# A nanobody against Cje0217, swap by swap

The target is the protein Cje0217, represented here by a short chain that may be a single domain of it. The site combines helical surface with neighbouring loops, and the binder is a 126-residue nanobody (VHH).

Target sequence: MKYPNIYVKLAGEDGNAFSILAKVATALKKAGVSKEEINKFKEEATSSDYTHLLSVVMEWVNTD

Starting nanobody: QVQLQESGGGLVQAGGSLRLSCAASGRISSNIVYGWYRQAPGKEREFVATINAFGKTYYADSVKGRFTISRDNAKNTVYLQMNSLKPEDTAVYYCAASPNVNLKPDEIGVSNFDYWGQGTQVTVSS

On the target, helices contribute Ala17, Phe18, Leu21, Glu43, Ala45, Thr46, Tyr50 and Leu53 to the site, while loops contribute Asn16, Ser47, Ser48 and Asp49. All structures here are computed, and every outcome reflects a predicted interface score instead of a measured affinity.

Nanobody numbering is sequential along the chain, not by an antibody scheme. At the start, Asn31 in the binding loop CDR1 hydrogen-bonds to the target backbone at Gly15 and Ala17 and rests against Ala17 and Tyr50. Phe54 in CDR2 covers target Ala17, Phe18, Leu21 and Thr46. In CDR3, Asn100 leans on target Ser48, and Lys104 forms a salt bridge with target Glu43. Between them, Val101 nestles against target Thr46, Asp49 and Tyr50, its backbone hydrogen-bonded to that of Ser48.

Each mutant is made from, and compared with, the parent sequence, meaning the best design up to that point.

## p.Asn31Gln + p.Pro99His + p.Asn100Lys

This mutant is a poorer predicted binder than the starting nanobody. It cannot be placed reliably on the target, so its contacts are unknown. Glutamine keeps the amide of Asn31 but holds it farther out, which could spoil the hydrogen bonds to the target backbone. The CDR3 swaps, near target Ser48, Asp49 and Tyr50, could equally be responsible.

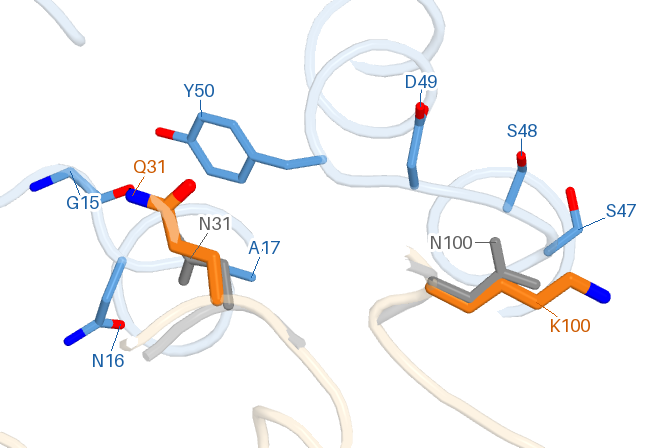
The p.Asn31Gln and p.Asn100Lys swaps, with old side chains in gray, new ones in orange and target residues, including Gly15, Ala17, Ser48 and Tyr50, in blue. These views use one predicted model apiece and draw its polar contacts as dashes; the discussion ignores those that don't recur across predictions.

## p.Asn100Arg

Predicted affinity is higher with this swap. Arginine keeps the contact that asparagine makes with target Ser48 and adds a hydrogen bond to the backbone of Ser47. Its long side chain, tipped with hydrogen-bond donors, plausibly reaches a loop carbonyl that asparagine cannot. Binder Phe54 also gains contact with target Leu53. Arg100 joins the parent sequence.

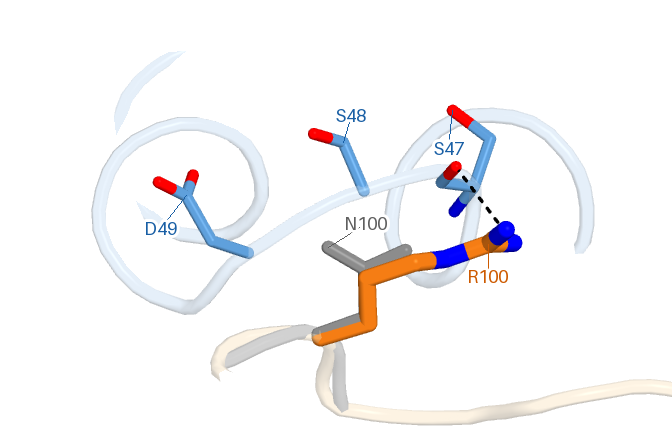
The p.Asn100Arg swap beside target Ser47, Ser48 and Asp49.

## p.Ile28Thr + p.Ile32Tyr + p.Tyr34Met

Together, these CDR1 swaps are predicted to be helpful. None of the positions touches the target consistently, before or after, and binder Phe54 loses its contact with target Leu53, so contacts do not explain the gain. An effect on loop shape is possible, though no single swap can be credited. All three are carried forward.

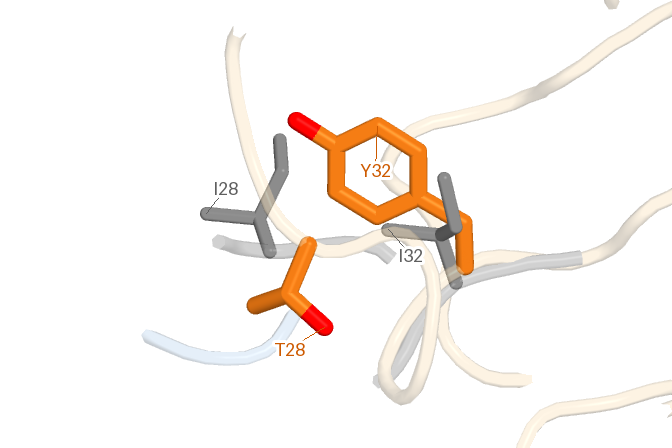
The p.Ile28Thr and p.Ile32Tyr swaps, with the old binder laid onto the new pose and no target residue near enough to draw.

## p.Phe54Ile

The mutant is expected to be a much weaker binder. Isoleucine still meets target Phe18, Leu21 and Thr46, but no longer Ala17. Both side chains are hydrophobic, so the likely problem is shape: a short, branched group covers this largely nonpolar patch less fully than a broad ring does. Phe54 stays.

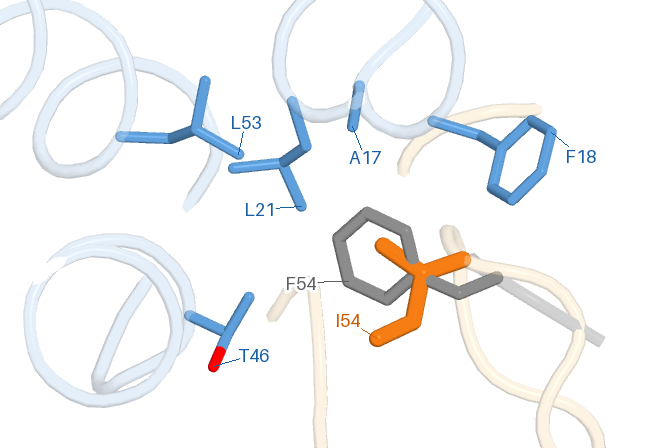
The p.Phe54Ile swap among target Ala17, Phe18, Leu21, Thr46 and Leu53.

## p.Pro99Asp

This mutant is inferior by the score. Proline and aspartate both merely graze target Asp49 and Tyr50, and binder Phe54 even regains target Leu53, so the contacts offer little explanation. Proline may be holding CDR3 in a useful shape, or the new negative charge may be repelled by target Asp49.

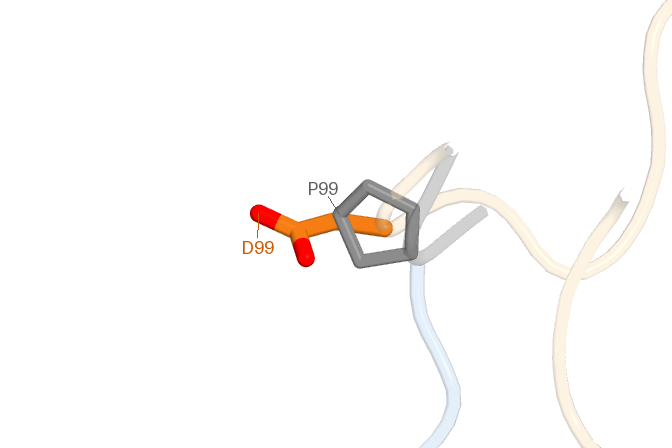
The p.Pro99Asp swap, with no target residue close enough to appear.

## p.Asn102Leu

The swap is predicted to be harmful. Asparagine only brushes target Thr46 and Ser48, whereas leucine settles against Thr46. Closer contact is therefore not automatically a gain. One possible reading is that a polar amide suits this hydroxyl-bearing edge of the site better than a hydrocarbon does.

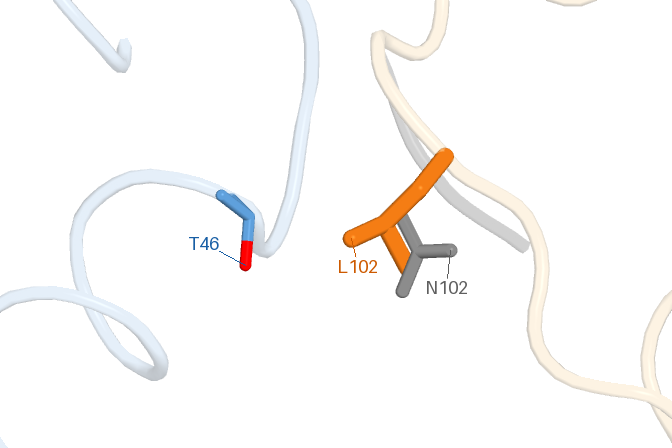
The p.Asn102Leu swap next to target Thr46.

## p.Asn31Tyr + p.Pro99Leu + p.Arg100Tyr

Predicted affinity is far lower for this combination, and the model finds no dependable arrangement of the complex. In the parent sequence, Asn31 bonds to the target backbone at Gly15 and Ala17, and Arg100 does so at Ser47. Bulky tyrosines are unlikely to reproduce that geometry, and losing proline may loosen CDR3, but these effects cannot be separated.

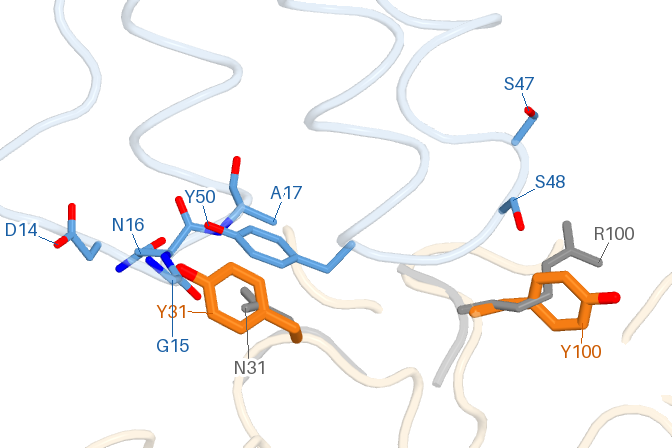
The p.Asn31Tyr and p.Arg100Tyr swaps, with the mutant laid onto the earlier design's pose, near target residues including Gly15, Ala17, Ser47 and Tyr50.

## p.Phe54Met

Methionine here makes a poorer predicted binder. Like isoleucine, it keeps target Phe18, Leu21 and Thr46 and gives up Ala17, yet its penalty is smaller. The contacts do not account for that difference, although a flexible, unbranched chain may adapt to the patch more easily. The parent sequence keeps its aromatic ring.

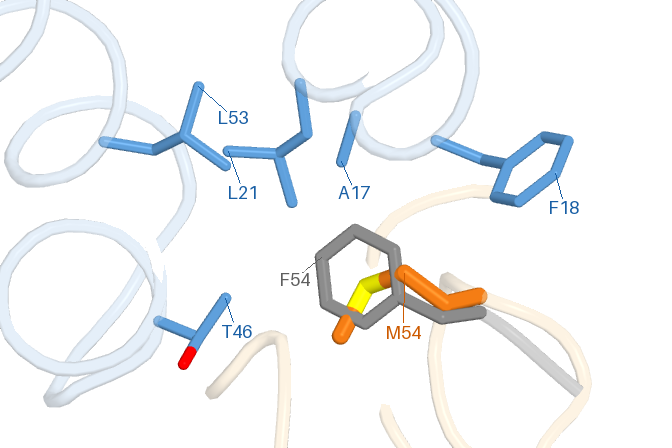
The p.Phe54Met swap with target Ala17, Phe18, Leu21, Thr46 and Leu53.

## p.Ser30Val + p.Arg100Ile + p.Val101Asn

By the score, this mutant is greatly inferior. Its position on the target is uncertain, leaving only the old contacts to reason from. Ser30 has no stable partner to lose, but isoleucine cannot make arginine's side-chain hydrogen bond to target Ser47. Asparagine also puts a polar group where Val101 fits against target Thr46, Asp49 and Tyr50. Any of the swaps could contribute.

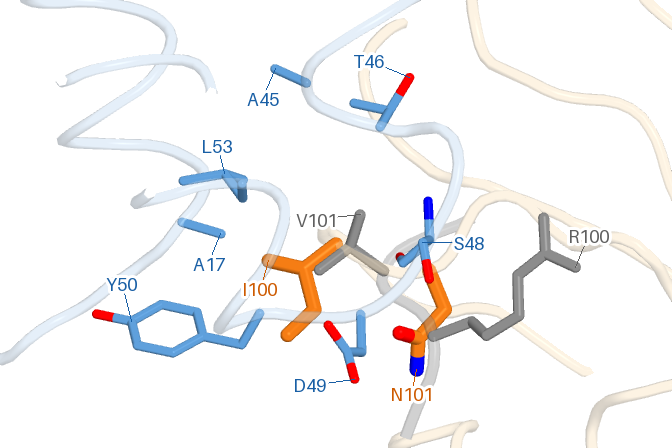
The p.Val101Asn and p.Arg100Ile swaps, with target residues including Thr46, Ser48, Asp49 and Tyr50.

## p.Arg100Thr

This single swap is predicted to be very harmful. Threonine stays against target Ser48 and hydrogen-bonds to its backbone, in place of arginine's bond to Ser47. Next door, binder Val101 loses contact with target Asp49 and Tyr50. This suggests that position 100 also influences how its neighbour sits, so one hydrogen bond is not interchangeable with another.

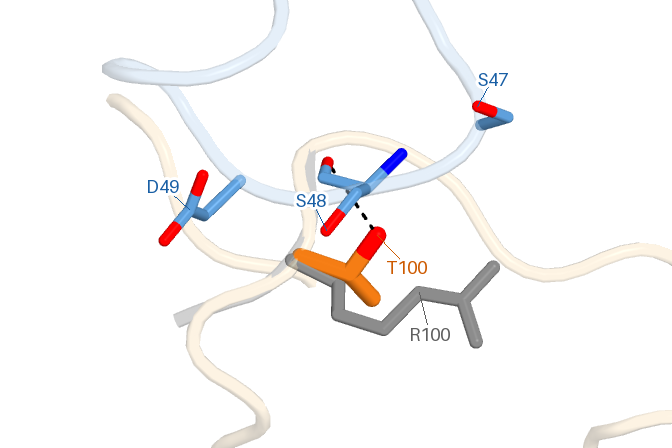
The p.Arg100Thr swap alongside target Ser47, Ser48 and Asp49.

## p.Ser30Glu

With glutamate, the nanobody is expected to be a stronger binder. Serine makes no lasting contact, while the longer glutamate lies against target Asn16. No salt bridge appears, so the benefit may come from reaching a polar loop at the rim more than from charge. Glu30 enters the parent sequence.

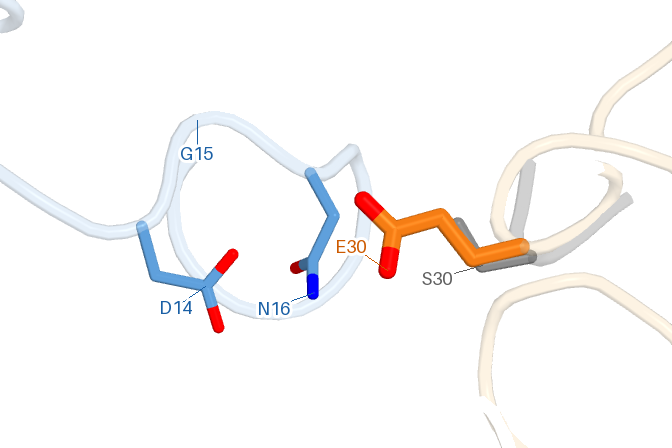
The p.Ser30Glu swap near target Asp14, Gly15 and Asn16.

## p.Tyr58Glu

The swap is predicted to be harmless, leaving the score about level. Neither residue at this CDR2 position engages the target steadily, which probably explains why such different chemistry is tolerated. The parent sequence retains Tyr58.

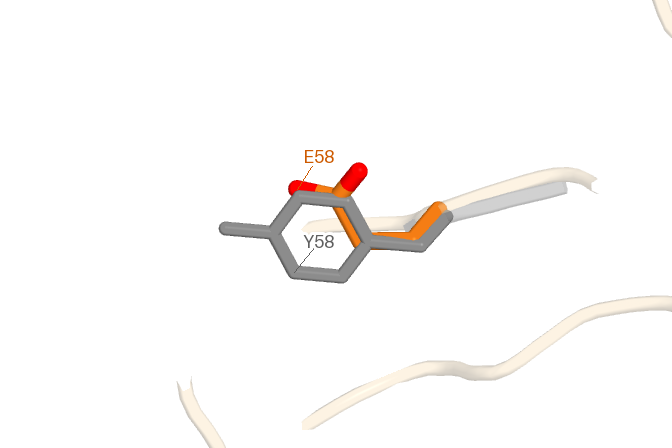
The p.Tyr58Glu swap, with no target residue within drawing distance.

## p.Pro99Lys + p.Val101Ile + p.Asn102Gly

This mutant is a far poorer predicted binder, with no trustworthy placement on the target. In the current parent sequence, Val101 touches target Thr46 and Asp49 and pairs with the backbone of Ser48, while Pro99 and Asn102 only skim the surface. Removing proline and adding glycine could make CDR3 too mobile, and isoleucine could crowd valine's space. The combination distinguishes neither possibility.

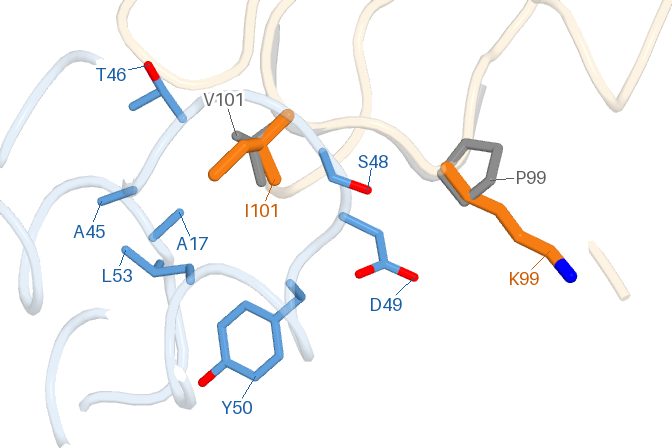
The p.Val101Ile and p.Pro99Lys swaps amid target residues including Thr46, Ser48, Asp49 and Tyr50.

## p.Asn31Val + p.Phe54Val + p.Val101Leu

Here predicted affinity is much lower, and the modelled complex is too uncertain to read. Valine at 31 lacks the amide that bonds to target Ala17, valine at 54 offers less surface to the nonpolar patch, and leucine reshapes the contact with target Thr46 and Asp49. The result agrees with the single swaps at Phe54, but cannot be assigned to that position alone.

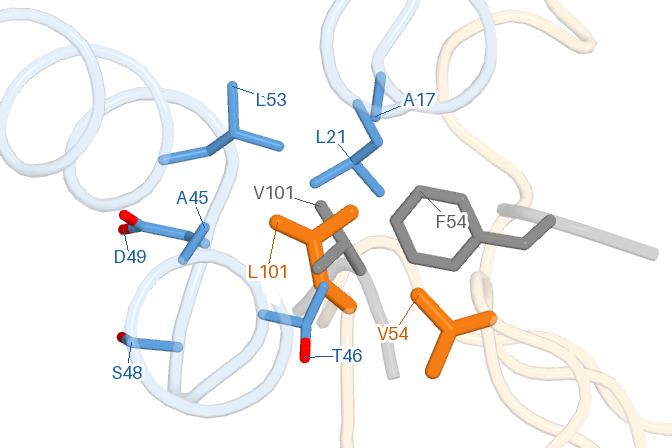
The p.Val101Leu and p.Phe54Val swaps, with target residues including Ala17, Leu21, Thr46 and Asp49.

## p.Ala53Ser

Serine at this position is expected to give a weaker binder. Both residues lie at the fringe of target Ala17 and Phe18, so no change in contacts explains the loss. A hydroxyl beside these nonpolar side chains may shed water without finding a hydrogen-bond partner in return.

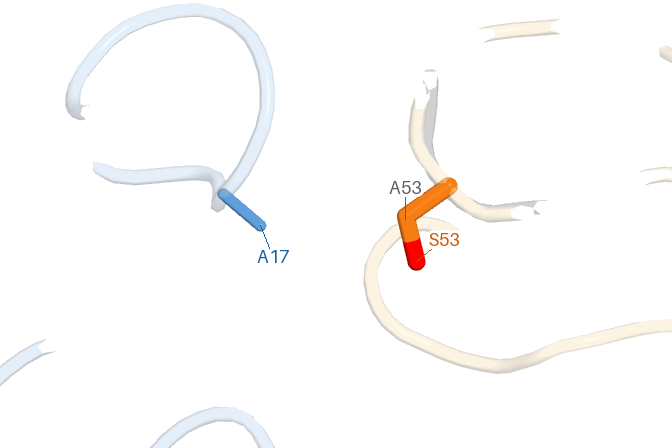
The p.Ala53Ser swap beside target Ala17.

## p.Asn31Leu + p.Val101Leu + p.Asn102Leu

The combination is predicted to be strongly harmful, and it yields no reliable binding geometry. Leucine resembles Asn31 in size but cannot make its side-chain hydrogen bond to target Ala17. At 101, extra bulk might disturb the backbone pairing with target Ser48. Only p.Asn102Leu has been isolated, and its smaller penalty suggests that the other swaps add to the loss.

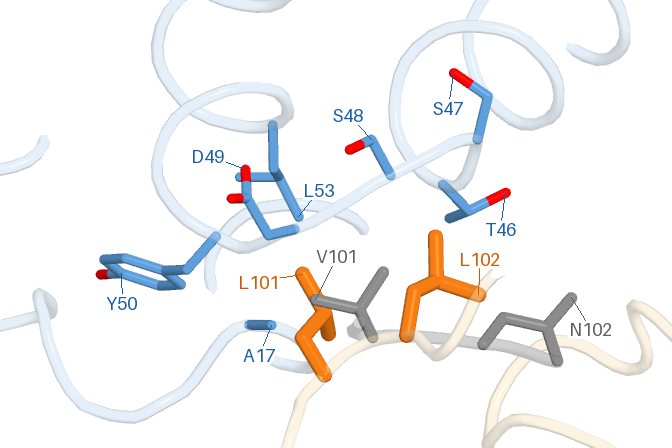
The p.Val101Leu and p.Asn102Leu swaps near target residues including Thr46, Ser47, Ser48 and Asp49.

## The resulting design

The best design overall carries p.Ile28Thr + p.Ser30Glu + p.Ile32Tyr + p.Tyr34Met + p.Asn100Arg. It is a far better predicted binder than the starting nanobody, and its interface is modelled with confidence.

Final nanobody: QVQLQESGGGLVQAGGSLRLSCAASGRTSENYVMGWYRQAPGKEREFVATINAFGKTYYADSVKGRFTISRDNAKNTVYLQMNSLKPEDTAVYYCAASPRVNLKPDEIGVSNFDYWGQGTQVTVSS

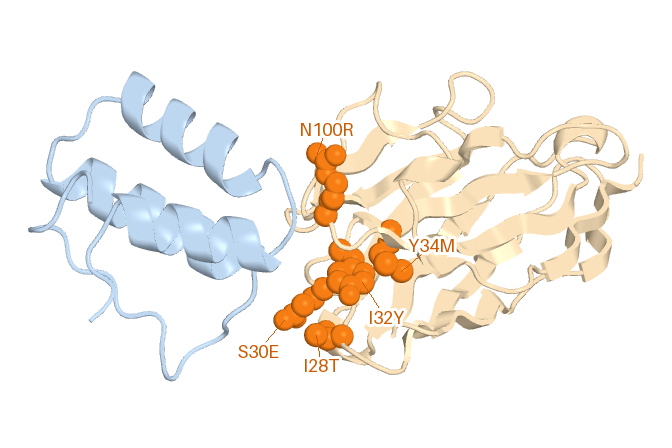
The whole final complex, with the target in pale blue, the binder in pale orange and side chains that differ from the start as orange spheres.

## What Cje0217 wants from a binder

Binder positions 30, 31, 54, 100 and 101 carry the final modelled interface. Single swaps give the clearest guidance: the predictions favor phenylalanine's ring at 54 over target Ala17, Phe18, Leu21 and Thr46, arginine's long hydrogen-bond donor at 100 for the Ser47 backbone, and glutamate's reach at 30 toward Asn16.

They also favor keeping the small amide of Asn31, which bonds to target Ala17 and touches Asn16 and Tyr50, and the compact Val101, whose backbone pairs with target Ser48. That advice is less certain, because these positions change only alongside others. Likewise, binder Thr28, Tyr32 and Met34 are supported only as a group.

The predictions argue against aliphatic replacements at binder position 54, short side chains at 100, serine at 53, aspartate at 99 and leucine at 102, whereas position 58 tolerates glutamate. Overall, they favor an aromatic ring on the target's helical patch, flanked by polar groups of a suitable length to meet its exposed backbone.